Target, the FAD assembly factor SdhE from Gammaproteobacteria: MSQDKYDLRKIKWRSRRGMRELDQLCDNYLENYFEKAPDEEKDLYLSLLDMQDPELYALLMHKAPYPNEAIKALVLKMNPHLLED

Starting binder, a nanobody of 116 residues: QVQLVESGGGLVRTGGSLRLSCAASGSVNKFHIWKWYRQAPGLQREWIATIYSRGYTTYASSVEGRFTGSRENEETVYLYLNNLEPEDTAVYYCEVVDLFRGVTYWGQGTQVTVSS

Here is the predicted structure of the unmutated complex.
């Protein structure tokens, strides 16, 4: 079952970084996009959680270049305000 | 251009343990995700574990608590199979997903057989 592969409760606990800005972006993504996302996007999100906080912050606030188009698309879902700027 | 080789399978009695390994040759990076699947005769391939680049690991409920995935280094992962039951009999497969390039590699599988 794909829900077994991606247990939202465990993923919410892993998504807590203790930094308000990052936690808000992760919560937004988990509430609005994660469950409907294809497995490849879910895996990409979980891989971003392996980054250190300064690196992840730079990526999510577009202070660093996007490594590829899939990461760019995910970042824009997590932080839609980037589309307004 | 990554080749994967699983090893460590074999015949064990119920309650026994095995350590499977998956070794990659070629270029791997920190955005590679490692997954373990298994397929018993006549059944669909079943996901059993995912090992993320820094060691975060998730498990199917059917194996959680009995199986442990671990990362040895950037090129090798293990799957420890404990308290094995006959229903764990299957070919076990390793998949590597390169999230940067969007490509996937599969190994040939290693047979695990658990006797009563």
């Amino acid at each position: 079952m794909s829900q077994d592969k991606y247990d939202l409760r465990k993923i919410k606990w892993r998504s807590r970084r203790g930094m308000r800005e990052l936690d808000q972006l992760c919560d937004n993504y988990l509430e609005n996009y994660f469950e409907k996302a294809p497995d490849e996007e879910k895996d990409l999100y979980l891989s971003l959680l392996d980054m250190q906080d300064p690196e992840l912050y730079a990526l999510l606030m577009h202070k660093a270049p996007y490594p590829n188009e899939a990461i760019k698309a995910l970042v824009l879902k997590m932080n839609p305000h980037l589309l307004e700027d | 251009q990554v080749q994967l080789v699983e090893s460590g399978g074999g015949l064990v009695r119920t309650g026994g343990s095995l350590r499977l390994s998956c070794a990659a040759s070629g270029s791997v990076n920190k955005f590679h995700i490692w997954k373990w699947y298994r397929q018993a005769p006549g059944l669909q391939r079943e996901w059993i574990a995912t090992i993320y680049s820094r060691g975060y690991t998730t498990y199917a409920s059917s194996v959680e608590g009995r199986f442990t995935g671990s990362r040895e280094n950037e090129e090798t992962v293990y799957l420890y199979l404990n308290n094995l039951e006959p229903e764990d009999t299957a070919v076990y497969y390793c998949e590597v997903v390169d999230l940067f390039r969007g490509v996937t590699y599969w190994g040939q599988g290693t047979q695990v057989t658990v006797s009563s």

The site is mostly helical. It includes an acidic stretch of the target carrying Asp43, Asp50 and Glu55, with Leu44 and Leu46 among them, a basic region at Lys5, Lys10 and Arg14, and a loop at Pro67 and Asn68. The nanobody meets it with all three binding loops (CDR1, CDR2 and CDR3) and some framework. Residues are numbered sequentially along each chain, not by an antibody scheme.

All structures and binding outcomes here are computed, not measured. Every change is made in the binder, and each mutant is compared with the current lead, initially the starting nanobody.

## Mutant 1: all three loops

The mutant p.Lys35Gln/p.Ser53Ala/p.Arg54Leu/p.Leu99Tyr is predicted to bind far worse. No reliable binding geometry emerges. In the lead, Lys35 forms a salt bridge with target Asp43, Ser53 and Arg54 hydrogen-bond to target Asp50, and Leu99 rests against target Asp43 and Leu44. Removing so much polar complementarity to the aspartates may be costly, though no single change can be blamed.

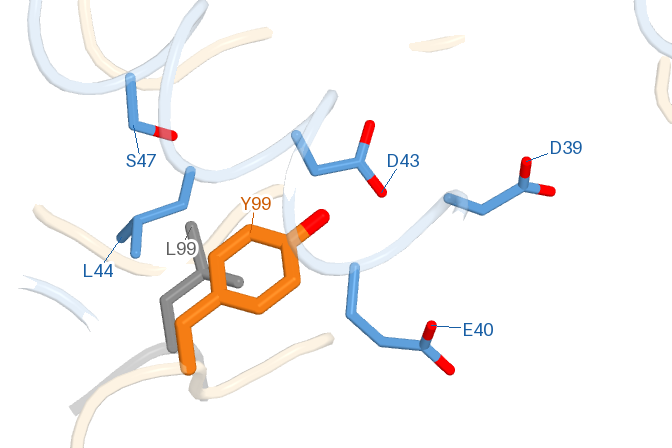
Change p.Leu99Tyr overlaid on the lead's pose near target Asp43, Leu44 and Ser47, with the old side chain gray, the new one orange and target residues blue. Dashes in these pictures mark polar contacts in a single prediction; only those that persist from model to model count as bonds in the text.

## Mutant 2: pairs in CDR2 and CDR3

Making p.Ser53Gln/p.Arg54Lys/p.Leu99Asp/p.Phe100Pro is computed to be highly unfavorable. The binder cannot be placed with confidence. Asp99 would bring negative charge toward target Asp43, while Pro100 lacks both a backbone NH and the ring that lay against target Pro67. Either could matter, as could disturbing the CDR2 bonds to target Asp50.

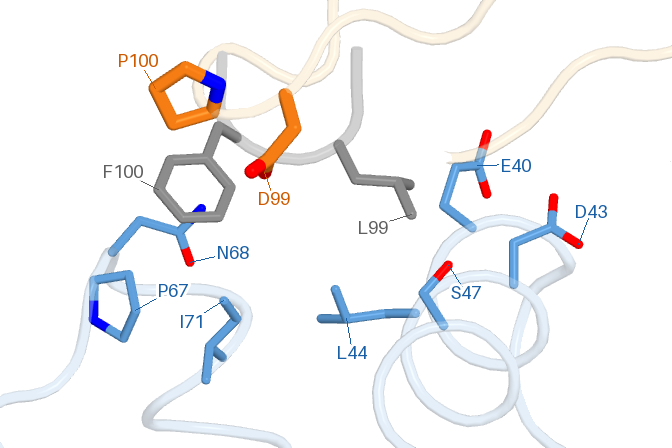
Changes p.Leu99Asp/p.Phe100Pro overlaid on the lead's pose near target Asp43, Leu44, Pro67 and Asn68.

## Mutant 3: positions 52, 59, 99 and 100

The combination p.Tyr52Val/p.Tyr59Val/p.Leu99Ile/p.Phe100Glu is predicted to destabilize the complex severely. Its placement is uncertain. Binder Tyr59 only grazed target Asp4, but Tyr52 engaged target Asp43 and Leu46, and Phe100 covered target Pro67. Losing those two rings is a plausible cause.

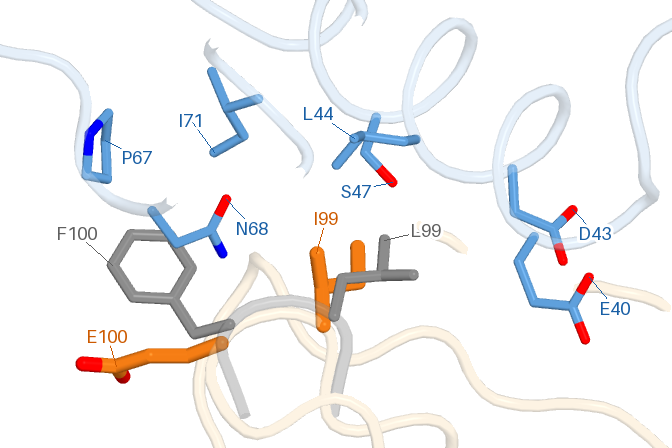
Changes p.Leu99Ile/p.Phe100Glu overlaid on the lead's pose near target Leu44, Pro67 and Ile71.

## Mutant 4: positions 30, 52, 100 and 102

With p.Lys30Tyr/p.Tyr52Phe/p.Phe100Trp/p.Gly102Ala, the nanobody is predicted to bind better. Tyr30 trades a salt bridge with target Glu55 for a hydrogen bond and adds contact with Met51. Phe52 gives up its hydrogen bond to target Asp43 but still lies against that residue and Leu46. The larger Trp100 reaches target Ile71 as well as Pro67, while Ala102 just brushes Asn68.

Elsewhere, binder Tyr56 gains contacts with target Lys10, Ile11 and the Asp7 backbone, and binder Ser61 loses its bond to target Asp4. Broader nonpolar contact probably helps, although the credit cannot be divided. All four changes enter the current lead.

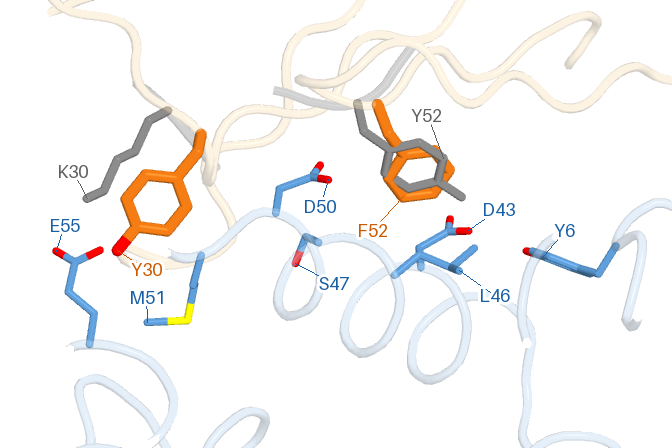
Changes p.Tyr52Phe/p.Lys30Tyr with target Asp43, Leu46, Met51 and Glu55.

## Mutant 5: positions 30, 52, 53 and 100

Introducing p.Tyr30Arg/p.Phe52Leu/p.Ser53Thr/p.Trp100Phe is predicted to impair binding greatly. Arg30 makes a salt bridge with target Glu55, and Thr53 preserves the bonds to Asp50. However, Leu52 only skims the target, and Phe100 loses target Ile71 and the backbone bond to Asn68. The salt bridge apparently cannot offset the thinner packing.

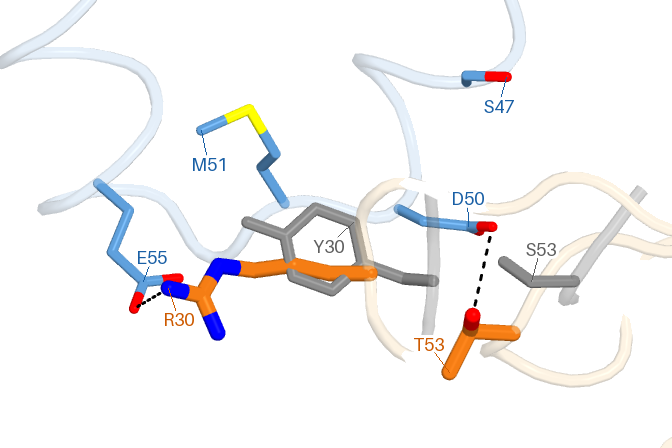
Changes p.Tyr30Arg/p.Ser53Thr with target Asp50, Met51 and Glu55.

## Mutant 6: positions 58 and 99

The pair p.Thr58Val/p.Leu99Ile is predicted to bind much more weakly. Modelling yields no dependable complex. In the lead, Thr58 in CDR2 touches target Lys5 and Leu99 in CDR3 touches target Leu44. Both replacements roughly preserve size, and the contacts do not reveal which is responsible.

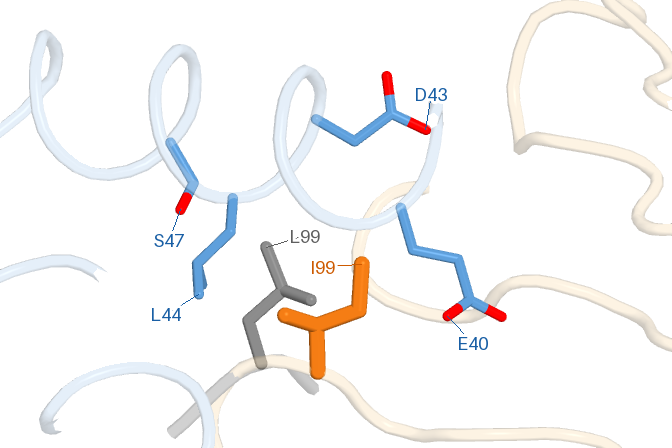
Change p.Leu99Ile with target Asp43, Leu44 and Ser47.

## Mutant 7: CDR1 and CDR2

The set p.Phe31Arg/p.Phe52Trp/p.Arg54Ile/p.Tyr56Asp is computed to be very unfavorable. No trustworthy arrangement is found. Phe31 had covered target Leu48 and Met51, and Tyr56 had spanned target Lys10, Ile11, Arg14 and Leu46. Charged replacements probably suit this packing poorly, but the changes beside target Asp43 and Asp50, at binder positions 52 and 54, may contribute too.

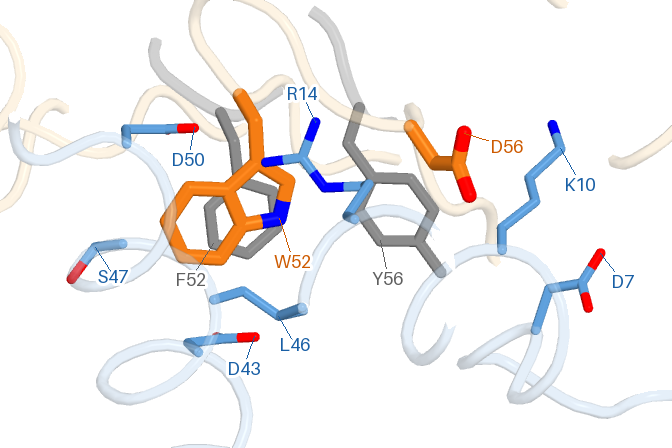
Changes p.Tyr56Asp/p.Phe52Trp overlaid on the lead's pose near target Lys10, Arg14, Asp43 and Leu46.

## Mutant 8: positions 31 and 56

Together, p.Phe31Arg/p.Tyr56His are predicted to destabilize the complex strongly. The binder's position is unresolved. Histidine keeps a ring but may be too short to reach the target Asp7 backbone as tyrosine did, and Arg31 would put charge against nonpolar target Leu48 and Met51.

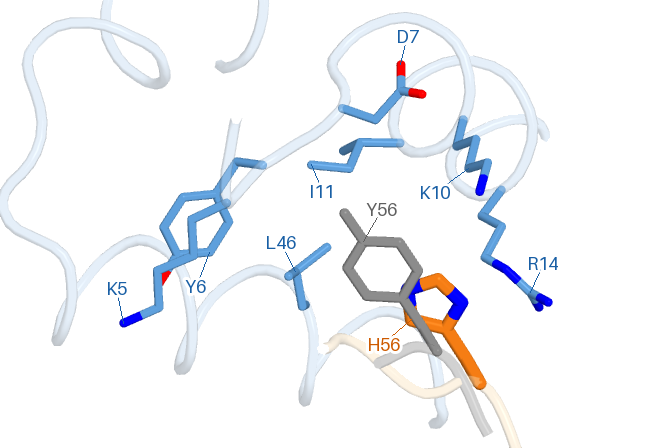
Change p.Tyr56His with target Asp7, Lys10, Ile11, Arg14 and Leu46.

## Mutant 9: positions 56 and 100

The mutant p.Tyr56Gln/p.Trp100Val is predicted to bind worse. Gln56 retains only target Arg14, and Val100 meets target Asn68 instead of Pro67 and Ile71. The binder shifts: its Phe31 takes over those two residues, while hydrogen bonds to target Glu55 and Asp50 are lost. This suggests the large rings help hold the orientation.

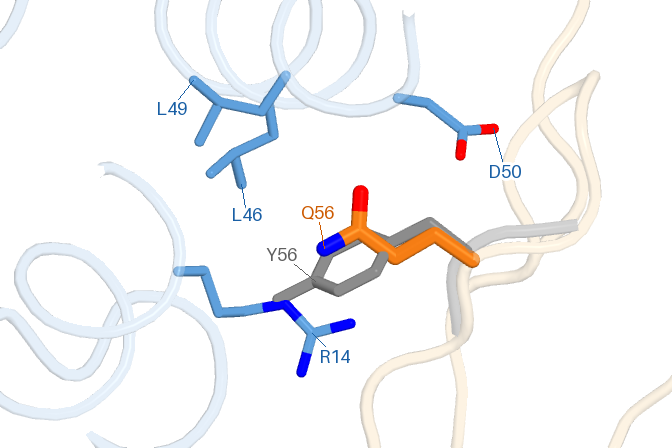
Change p.Tyr56Gln near target Arg14 and Leu46, with the lead overlaid on the new pose.

## Mutant 10: position 58

On its own, p.Thr58Val is predicted to impair binding severely. No convincing complex forms, so this change could account for mutant 6. Valine swaps threonine's hydroxyl for a methyl beside target Lys5. The lead shows no hydrogen bond from Thr58 to the target, so the contacts leave the penalty unexplained.

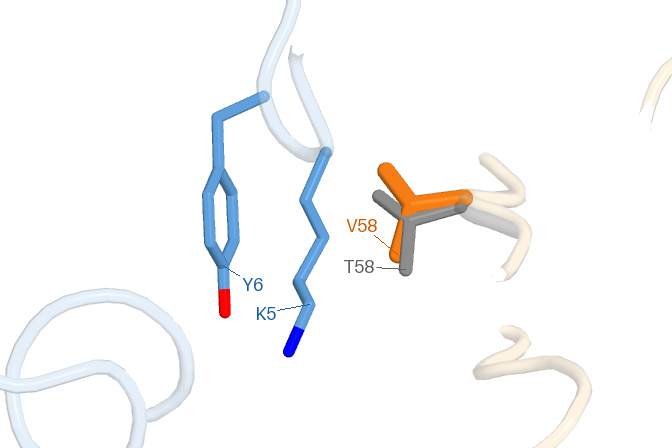
Change p.Thr58Val overlaid on the lead's pose near target Lys5 and Tyr6.

## Mutant 11: position 52

The single change p.Phe52Trp is predicted to make the nanobody bind far more weakly. The model cannot settle on a placement. Phenylalanine fits against target Asp43 and Leu46, where the double ring of tryptophan is probably too bulky.

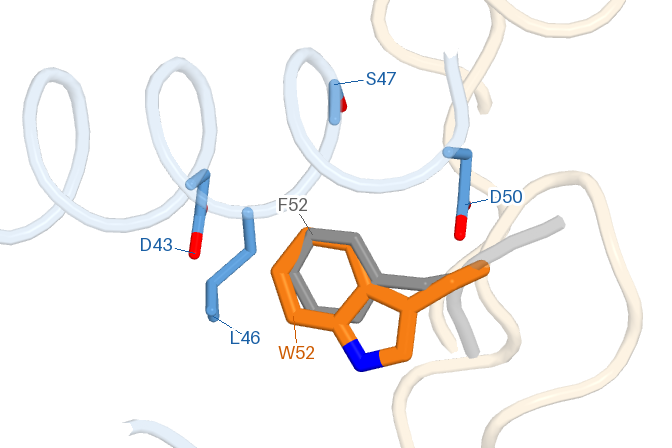
Change p.Phe52Trp with target Asp43, Leu46, Ser47 and Asp50.

## Mutant 12: position 99

Alone, p.Leu99Ile is predicted to improve binding. Like leucine, Ile99 touches target Leu44 and hydrogen-bonds through its backbone to Asn68. Binder Tyr30 even loses its bond to target Glu55, and binder Phe31 its contact with target Leu48, so the contacts do not explain the gain. Ile99 joins the current lead, showing that a useful change can hide in an unfavorable combination such as mutant 6.

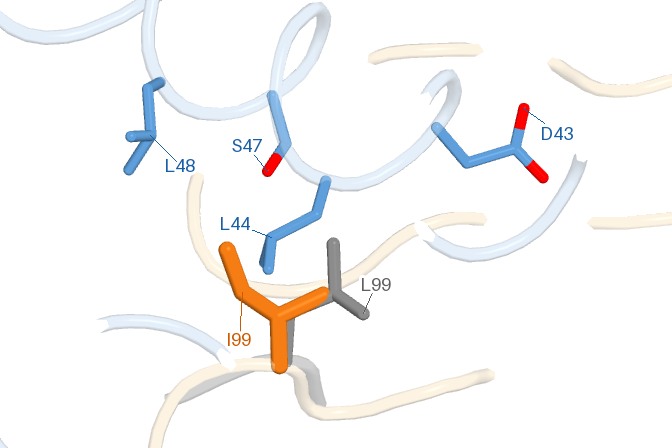
Change p.Leu99Ile with target Asp43, Leu44, Ser47 and Leu48.

## Mutant 13: positions 33 and 58

Combining p.Ile33Phe/p.Thr58Val is computed to be strongly unfavorable. The docking is unreliable. Ile33 sat against target Asp43 and Ser47, where a ring might crowd, and Thr58 touched target Tyr6. Since valine at 58 was already damaging alone, little can be concluded about Phe33.

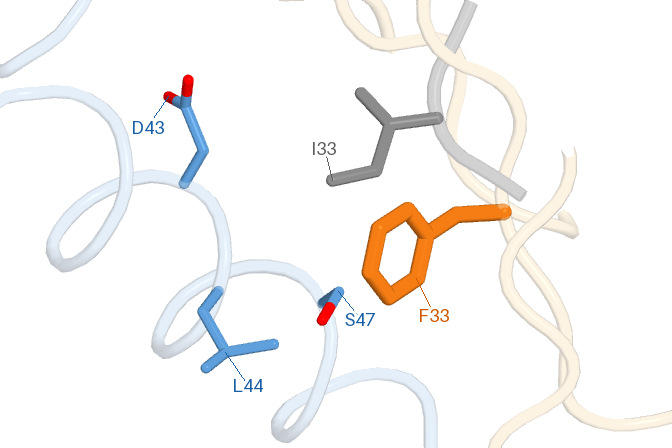
Change p.Ile33Phe with target Asp43, Leu44 and Ser47.

## Mutant 14: position 52

With p.Phe52Leu alone, the nanobody is predicted to bind far worse. No credible structure results. The lead's ring contacts target Asp43, Leu46 and Ser47, and leucine made only glancing contact in mutant 5. Taken with the tryptophan result, this suggests a space suited to one flat, six-membered ring.

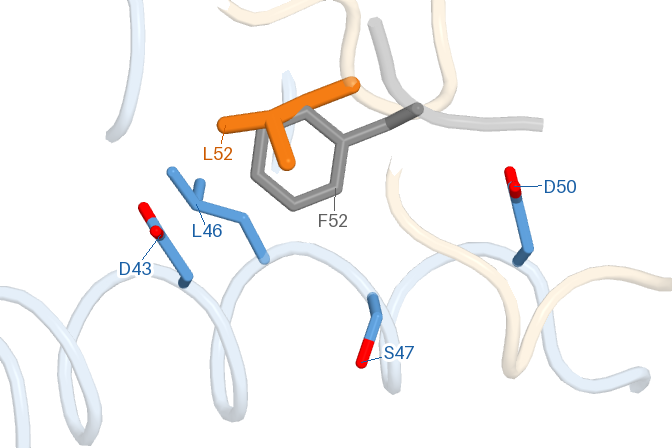
Change p.Phe52Leu with target Asp43, Leu46 and Ser47.

## Mutant 15: positions 54 and 56

The CDR2 pair p.Arg54Ser/p.Tyr56Arg is predicted to destabilize the complex greatly. The binding mode is left undefined. Ser54 may fall short of target Asp50, which arginine touched, and Arg56 would replace a well-packed ring with positive charge beside target Lys10 and Arg14.

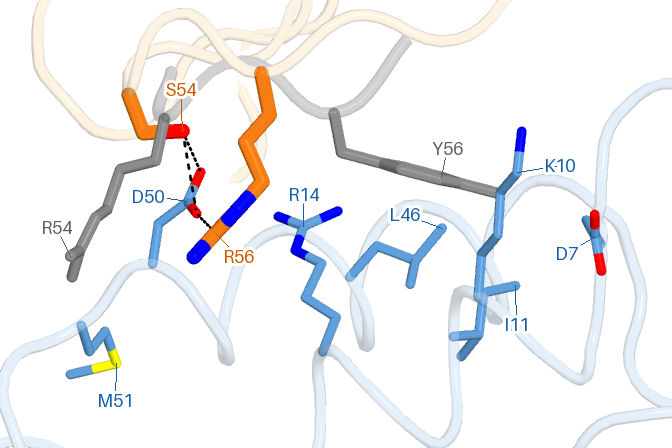
Changes p.Tyr56Arg/p.Arg54Ser with target Lys10, Arg14, Leu46 and Asp50.

## Mutant 16: position 101

The change p.Arg101Lys is predicted to leave binding about the same. Arg101 in CDR3 only brushes target Asn68, and lysine makes no lasting contact, consistent with a peripheral position. The current lead keeps arginine.

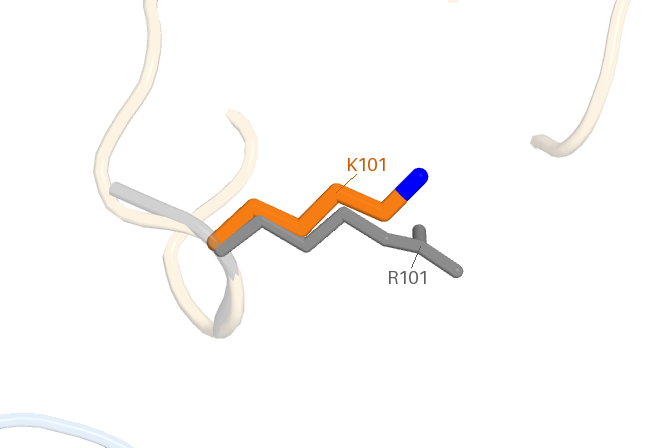
Change p.Arg101Lys, with no target residue near enough to draw.

## Mutant 17: positions 33 and 104

The pair p.Ile33Pro/p.Thr104Ser is predicted to stabilize the complex. Pro33 withdraws from target Asp43 and only grazes Ser47, while neither residue at 104 makes steady contact. Binder Tyr30 regains its hydrogen bond to target Glu55 and adds one to the Gln52 backbone. Binder Phe31 gains contact with target Asp50 as binder Arg54 loses it. Proline may reshape CDR1 favorably, although it is not tested alone. Both changes enter the current lead.

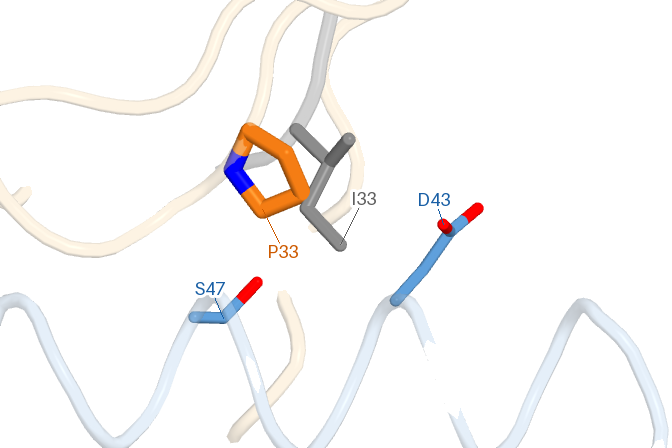
Change p.Ile33Pro with target Asp43 and Ser47.

## Mutant 18: positions 30, 31, 56 and 58

Making p.Tyr30Ser/p.Phe31Gly/p.Tyr56Phe/p.Thr58Leu is predicted to impair binding. Ser30 and Gly31 surrender the contacts around target Met51, and the bonds to Gln52 and Glu55 vanish. Phe56 keeps tyrosine's packing but not its bond to target Asp7, and Leu58 holds target Tyr6 but not Lys5. New hydrogen bonds from binder Arg54 and Thr57 to target Asp50 and Lys10 apparently do not compensate.

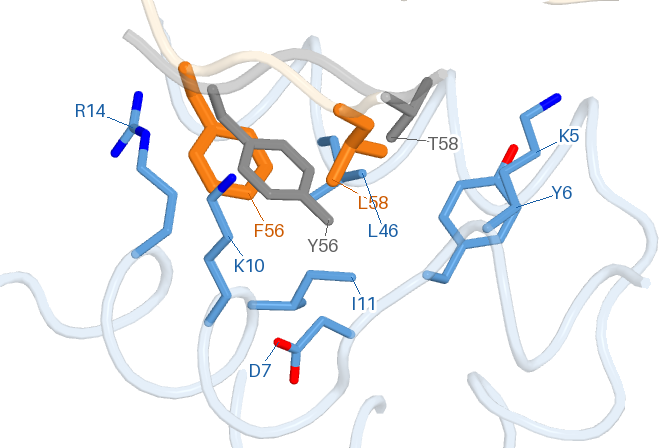
Changes p.Tyr56Phe/p.Thr58Leu with target Lys5, Tyr6, Asp7, Lys10 and Arg14.

## The resulting design

The best design overall is mutant 17, which differs from the start by p.Lys30Tyr/p.Ile33Pro/p.Tyr52Phe/p.Leu99Ile/p.Phe100Trp/p.Gly102Ala/p.Thr104Ser. It is predicted to bind far more tightly than the start, with a confidently modelled interface.

Final sequence: QVQLVESGGGLVRTGGSLRLSCAASGSVNYFHPWKWYRQAPGLQREWIATIFSRGYTTYASSVEGRFTGSRENEETVYLYLNNLEPEDTAVYYCEVVDIWRAVSYWGQGTQVTVSS

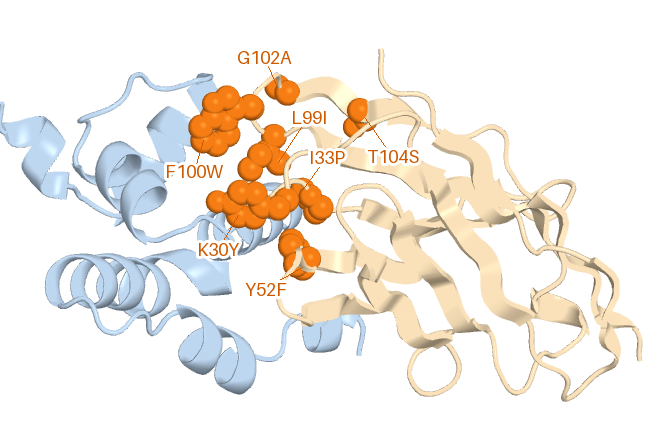
The whole final complex, with the target pale blue, the binder pale orange and side chains differing from the start as orange spheres.

## What the target wants

The predictions favor aromatic binder residues that cover the target's nonpolar surfaces: Tyr30 and Phe31 around target Met51, Phe52 against Asp43 and Leu46, Tyr56 across Lys10, Ile11, Arg14 and Leu46, and Trp100 over Met51, Pro67 and Ile71. Isoleucine is preferred to leucine at binder position 99, beside target Leu44, and Pro33 accompanies a better-engaged CDR1.

Polar contacts complete the modelled interface. Binder Lys35 pairs with target Asp43, Ser53 bonds through its backbone to target Arg14 and Asp50, both tyrosines make hydrogen bonds, and the backbone at 99 and 100 holds target Asn68.

The clearest things to avoid, each computed to be unfavorable alone, are leucine or tryptophan at 52 and valine in place of Thr58. The predictions also disfavor smaller or charged replacements for the other interface rings, though that evidence comes only from combined changes.